# Substitutions in a minibinder against a thioredoxin domain

The site on this thioredoxin domain-containing protein from the Terrabacteria group poses a mixed chemical problem: a binder must cover exposed nonpolar side chains while accommodating the charged residues and loop backbone around them.

Target sequence: MAPPSIVGGALRRIVPVAFAAALTACSSGISGPLPDPPTPVTATEFVTLVAAESPAVVNVWASWCLPCRSEAPLIAAGSQSHPGVAFIGLNVKDTESGASGFIAEFLSEADMIHVSDSSGRIPIDLGAGTGVPATFFYASDGTLIATHRGVIDEPTLARYLDEIDR

Starting binder, 72 residues: RELIIVRDRDRNYYFDDYRDAYDFLRRVSRDDDNGYYGVKFGDYYGVYERRGDNDTYYRVDADDDLLDRILR

Computed backbone of the complex, before any changes:
């Protein structure tokens, strides 16, 4: 017999209205599906996206980048504390499965737009070179006001977020 | 599941916790020395470089022989 799905606990008569409640986590696996991988963008599409979303933060990352994992909680927290600022993750030189796994593990709480540039050309065009991590801060008029190369700390992130958030 | 391999001179050091790998990598590649590590996840793997002057990380377009030396 197949296991009773969802509403098997209805026998209790106390709470079991919904036929929804008991079907919850107990009958499901522990992990859900991975998030969609970042959406590939061209340089032109990226510039258009940033202009449309400013004020914005662009965080350049890769799943294989060890300090990107350490800074991800700060990026996620920043996206939650500054909802007036768009957070854009620019995944570079990575695989779709690596990126999706990273997002699931480290950025699941983040309010971010995820795009990818598998060639890593876009950060070079922005003047950061090819290294990760890097973080870019755009004012509401689309002006790039700051570039941070390497791991960003909480005071630095908060200062620039406050500066671009109006 | 994930295995991180940090190269120090002629030895490989193996980690399943990325924080331990990161700490070790920074120790063995301090200052201007470059540090090399591999990341293996299932059948996928790659070789990467820490550059100490900015603590920035780069994908190495290495041939199979380099991958074998680091990931084996």

All structures and binding changes here are computed, with none measured by experiment.

Initially, binder Y22, Y37, Y48 and Y57 cover target W64, L66 and P67, and Y57 also pairs its backbone with target V132. Binder E2 forms a salt bridge with target R69. Each candidate is built on, and compared with, the best design so far.

## Y18F and R59N

With Y18F and R59N, predicted association is strongly disfavored relative to the starting design. Binder Y18 had rested against target R69 and F106, and binder R59 against W64 and K93. No reliable complex emerges, so the lost hydroxyl and the shortened side chain cannot be judged separately.

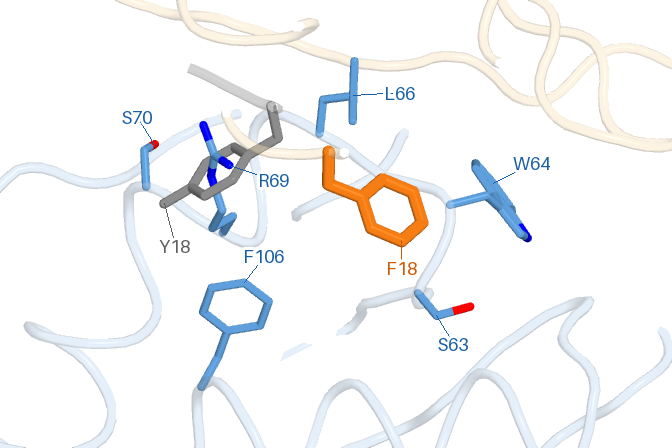
Y18F near target R69 and F106, with the old side chain gray, the new one orange and target residues blue. Throughout, dashed lines are the polar contacts of just the one model drawn; a bond that most other predictions lack is treated as absent in the text.

## F41I, D55P and Y57F

When F41I, D55P and Y57F are assessed together, predicted binding is stronger. Binder I41 reaches target L66, where F41 had no stable contact. D55 only grazed the target, whereas P55 lies against P67 and V151 and forms a backbone hydrogen bond with V151. Binder F57 keeps the contacts with P67 and V132 and adds W64, C65 and L66.

Fuller nonpolar coverage plausibly outweighs the loss of binder Y37's contacts with target W64 and L66. All three substitutions carry forward.

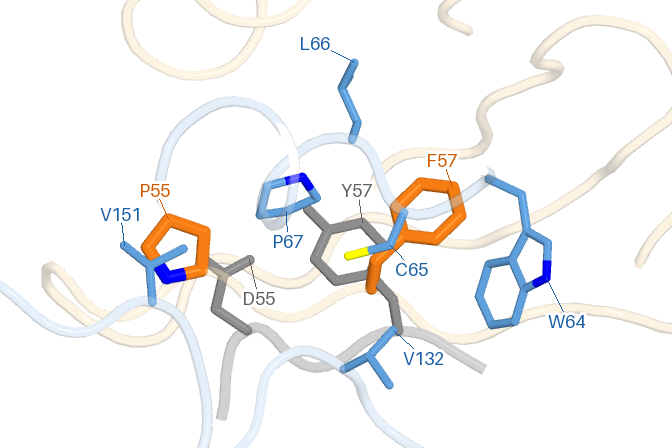
Y57F and D55P with target W64, C65, L66, P67, V132 and V151.

## L25I and Y44L

Under L25I and Y44L, predicted affinity drops sharply, and the binder's placement is uncertain. Binder L25 barely reached target L66, while Y44 lay against W64. Leucine may be a poor replacement for a ring beside that tryptophan.

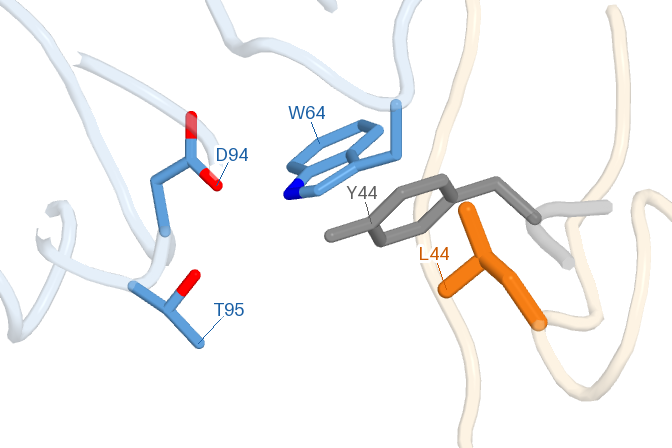
Y44L with target W64, D94 and T95.

## Y18M, P55K and R59Q

Next to the best design so far, the Y18M, P55K and R59Q candidate is predicted to bind far worse. No dependable structure results. It replaces the binder's ring beside target F106, the proline against V151 and the arginine that hydrogen-bonds to K93's backbone; any of these could matter.

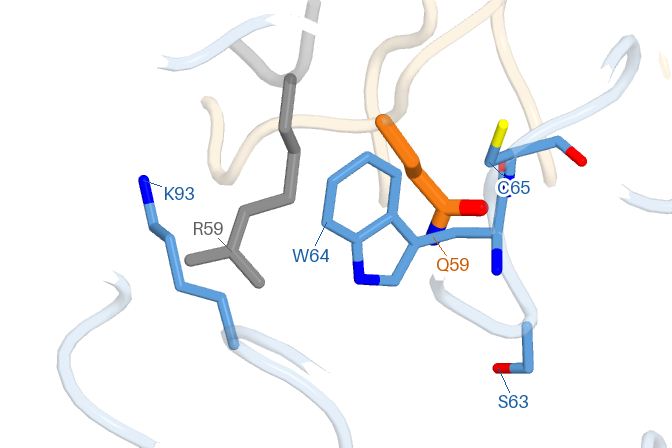
R59Q, superimposed on the earlier design's pose, near target W64 and K93.

## N54G and R59Y

With N54G and R59Y included, the binder is expected to underperform the best design so far by a wide margin. Its position is unresolved. Glycine removes the amide that hydrogen-bonded to target H148 and may loosen the binder's loop, while tyrosine may not reproduce arginine's flexible fit along W64 and K93.

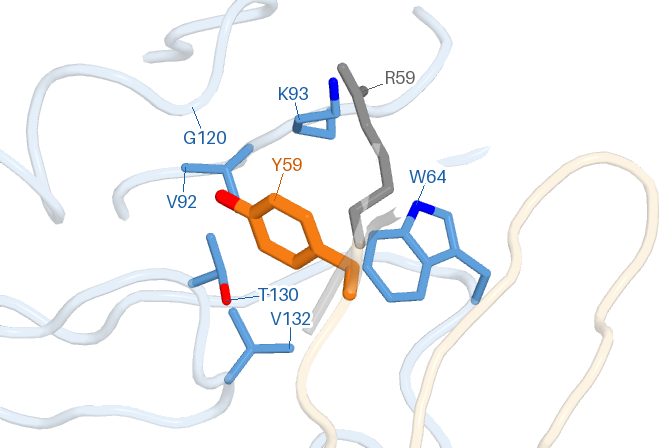
R59Y with target W64, K93 and V132.

## E2D, Y44R and F57A

Following E2D, Y44R and F57A, modelled binding is much weaker, with no convincing pose. Alanine removes the binder ring spanning target W64 to P67, a likely cost. The candidate also shortens the acid paired with target R69 and replaces a second ring beside W64.

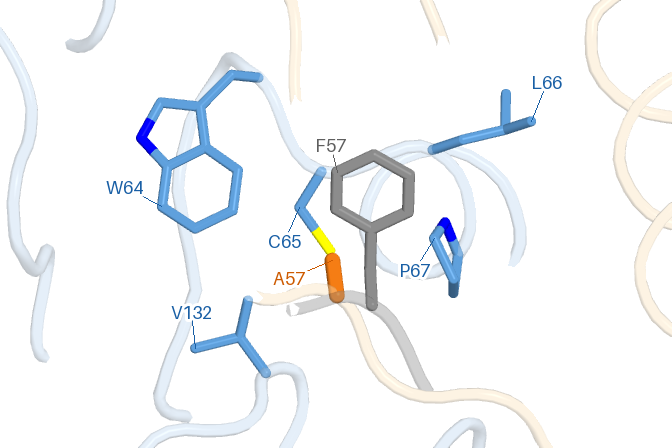
F57A with target W64, C65, L66, P67 and V132.

## N54V and T56L

For the binder carrying N54V and T56L, computed association is heavily disfavored, and the complex is poorly defined. Valine cannot supply binder N54's side-chain hydrogen bond to target H148. Leucine also lacks the beta branching of binder T56, which may support the strand lying against target G131.

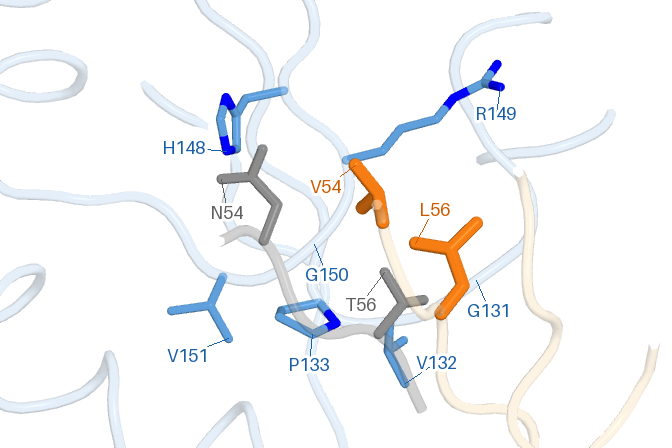
T56L and N54V near target G131, H148 and G150.

## I4R, L25A and N54K

Assessed for binding, the I4R, L25A and N54K candidate is predicted to be far weaker. Binder I4 and L25 only brushed target L66, but changing them could disturb the binder's own packing. Lysine at binder position 54 may also sit poorly near target H148 and R149. Without a trustworthy pose, both explanations remain tentative.

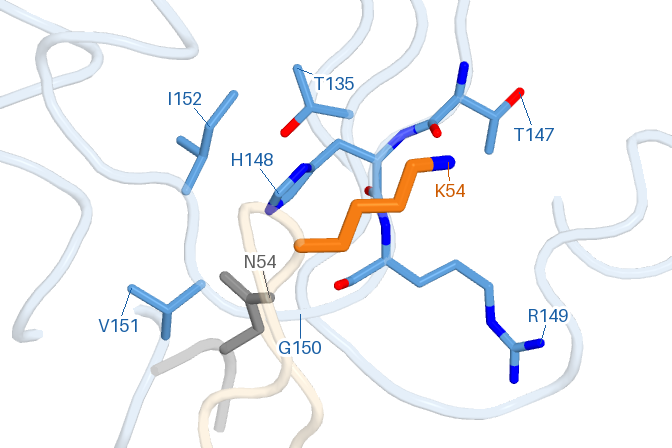
N54K, overlaid on the earlier design's pose, near target H148, R149 and G150.

## R1N and F57V

Under R1N and F57V, expected affinity falls steeply. Binder position 1 makes no lasting contact in either form. V57 retains target W64, P67 and the backbone bond to V132 but loses C65 and L66, and binder Y18 and Y22 also lose L66. Valine appears too small to cover this patch.

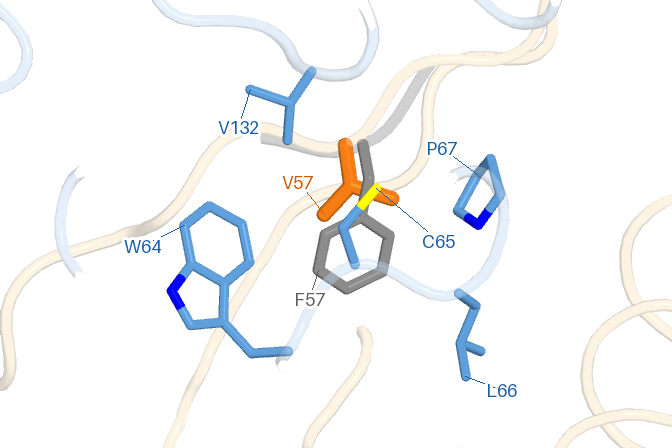
F57V with target W64, C65, L66, P67 and V132.

## Y22N and Y36L

Compared with the best design so far, the Y22N and Y36L candidate is predicted to bind better. Binder Y22 lay against target L66, P67 and S70. N22 still touches L66 and now hydrogen-bonds to its backbone and to S70, while binder I4 and A21 settle against L66.

A small amide seems suited to this polar edge of the patch. Binder position 36 stays off the interface, though an indirect effect is possible. Both substitutions are retained.

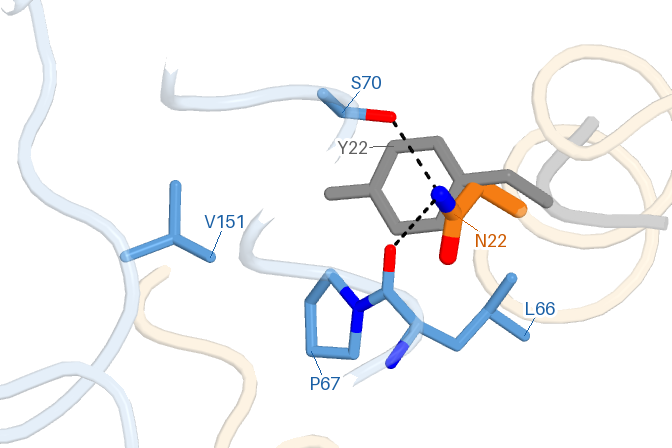
Y22N with target L66, P67 and S70.

## N22M, T56H and Y58S

As long as N22M, T56H and Y58S are present, the binder is expected to trail the best design so far badly. No credible arrangement is found. Methionine cannot replace the amide's hydrogen bonds to target L66 and S70, and both binder side chains lying against target G131 change at once.

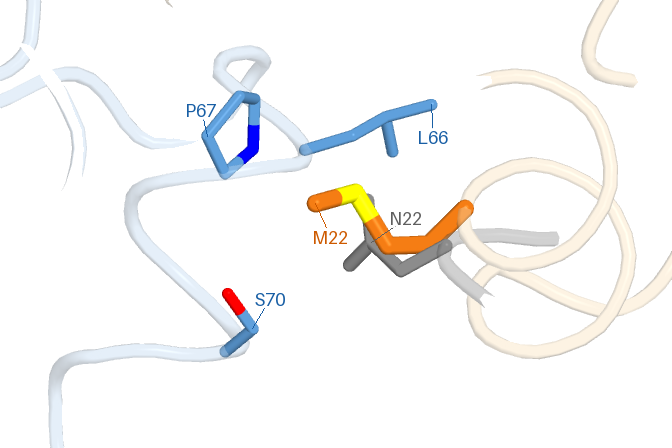
N22M with target L66, P67 and S70.

## E2W, N54Y and F57V

After E2W, N54Y and F57V, the binder is predicted to bind much more weakly, with no settled pose. It loses the charge paired with target R69, the amide beside H148 and the ring over C65 and L66. The result agrees with the earlier F57V candidate without isolating that substitution.

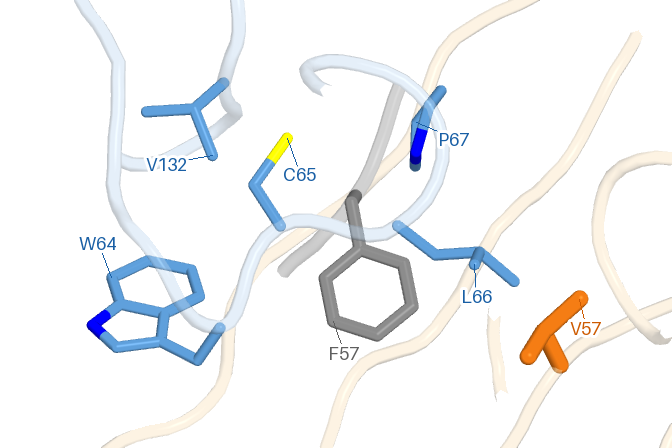
F57V, placed on the earlier design's pose, near target W64, C65, L66 and P67.

## I41V, Y44K and R59T

With I41V, Y44K and R59T, modelled association is strongly disfavored. Binder V41 keeps target L66 and trades R69 for W64. K44 and T59 still touch W64, and T59 hydrogen-bonds to K93 without arginine's like charge. Elsewhere, binder A21 loses target L66 and N54 loses its bond to H148. These modest changes do not clearly explain so large a decline.

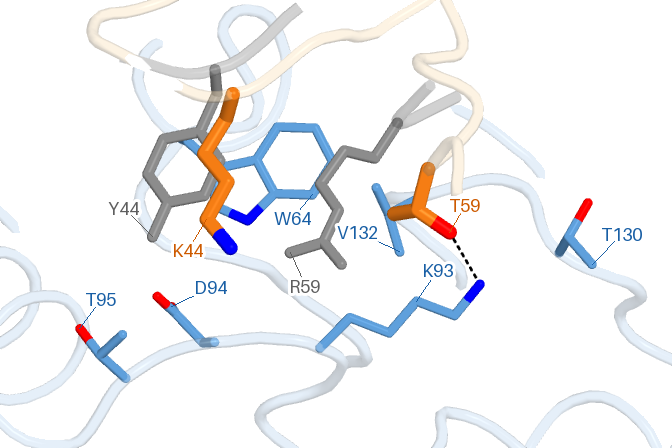
R59T and Y44K with target W64, K93 and T95.

## E2Q, Y44W and D53K

The assessment of E2Q, Y44W and D53K predicts far weaker binding. Neutral binder Q2 loses the salt bridge to target R69, and W44 touches T95 instead of W64. Binder K53 gives up a marginal contact with target V151. The first two losses look more important, suggesting that a larger ring need not cover W64 better.

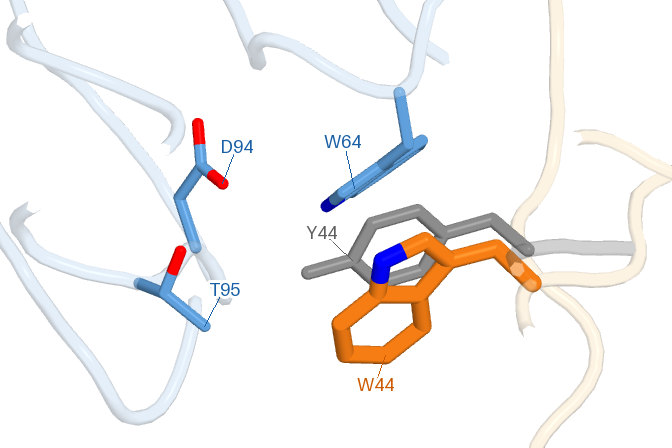
Y44W with target W64, D94 and T95.

## E2Q and N54D

Under E2Q and N54D, computed affinity declines sharply, and no clear pose remains. Glutamine again removes the charge facing target R69. Aspartate keeps asparagine's size but cannot donate a side-chain hydrogen bond, which may matter beside target H148.

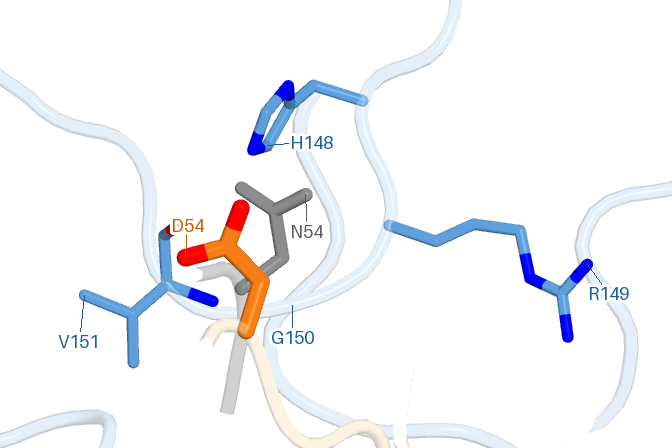
N54D with target H148, R149, G150 and V151.

## T56M and I70L

Beside the best design so far, the T56M and I70L candidate is predicted to bind much worse. Binder M56 adds target R149 and G150 to threonine's G131 contact, but binder N54 loses its bond to H148 and A21 loses L66. Binder position 70 remains off the interface. The added contacts may come at the expense of neighboring ones.

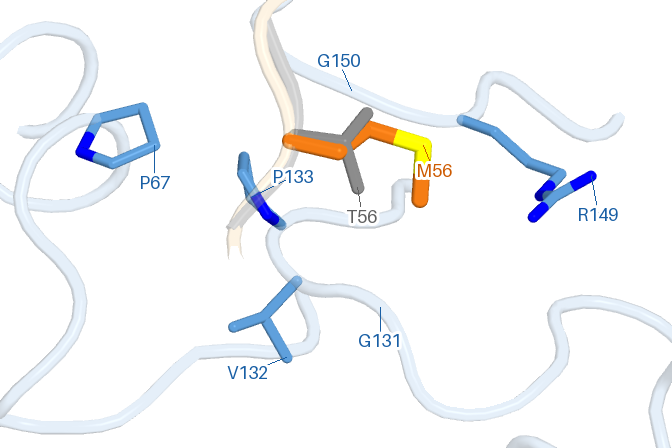
T56M with target G131, R149 and G150.

## R26L, T56I and L67K

With R26L, T56I and L67K in place, the binder is expected to outbind the best design so far. Binder I56 extends from target G131 to V132, R149 and G150, and N54 keeps its bond to H148. Binder position 26 loses a faint contact with target V151, and binder position 67 has no stable contact before or after.

Isoleucine shares threonine's beta branching, unlike leucine, histidine and methionine, so it may add nonpolar surface while preserving the strand's shape. Its contribution is not isolated, and all three substitutions are kept.

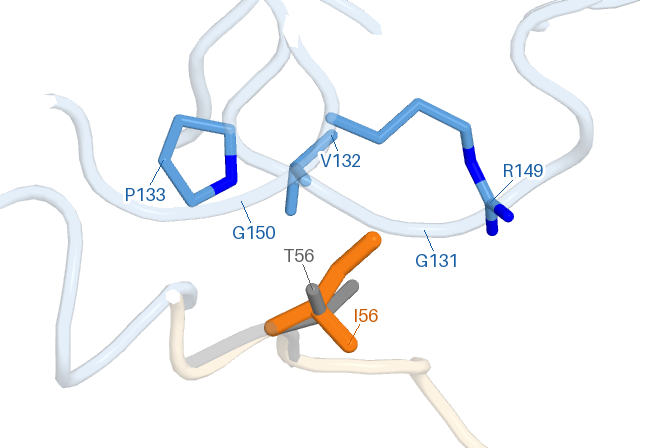
T56I with target G131, V132, R149 and G150.

## Final design and site preferences

The best design overall carries Y22N, R26L, Y36L, F41I, D55P, T56I, Y57F and L67K. Its modelled interface is well defined, and its predicted binding is far stronger than that of the starting design.

Final sequence: RELIIVRDRDRNYYFDDYRDANDFLLRVSRDDDNGLYGVKIGDYYGVYERRGDNPIFYRVDADDDLKDRILR

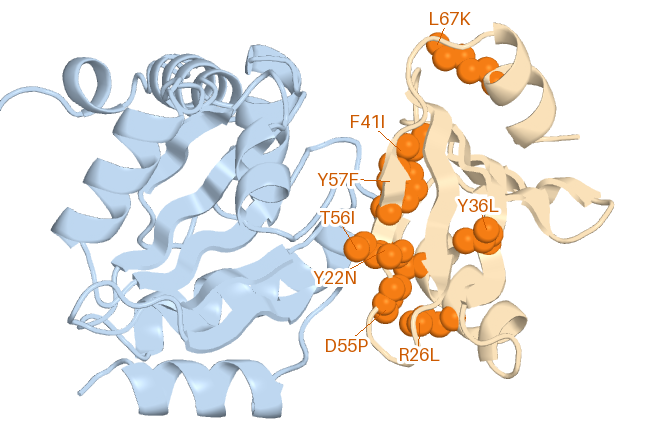
The final complex, with the target pale blue, the binder pale orange and side chains that differ from the start as orange spheres.

Because every candidate combines substitutions, preferences at single positions are inferences. The predictions favor nonpolar coverage of target W64 to P67, with phenylalanine at binder position 57, isoleucine at 41 and tyrosine at 44. They also favor proline at 55 and beta-branched isoleucine at 56, where the binder runs along target V151 and V132 and forms backbone hydrogen bonds to both.

Around this center, the favored binder has E2 paired with target R69, Y18 against F106, N22 bonded to L66 and S70, and N54 bonded to H148. Binder R59 lies along target W64 and K93 despite sharing the lysine's charge. The predictions argue against shrinking binder F57, replacing E2, Y44, N54 or R59, and adding bulk without beta branching at position 56.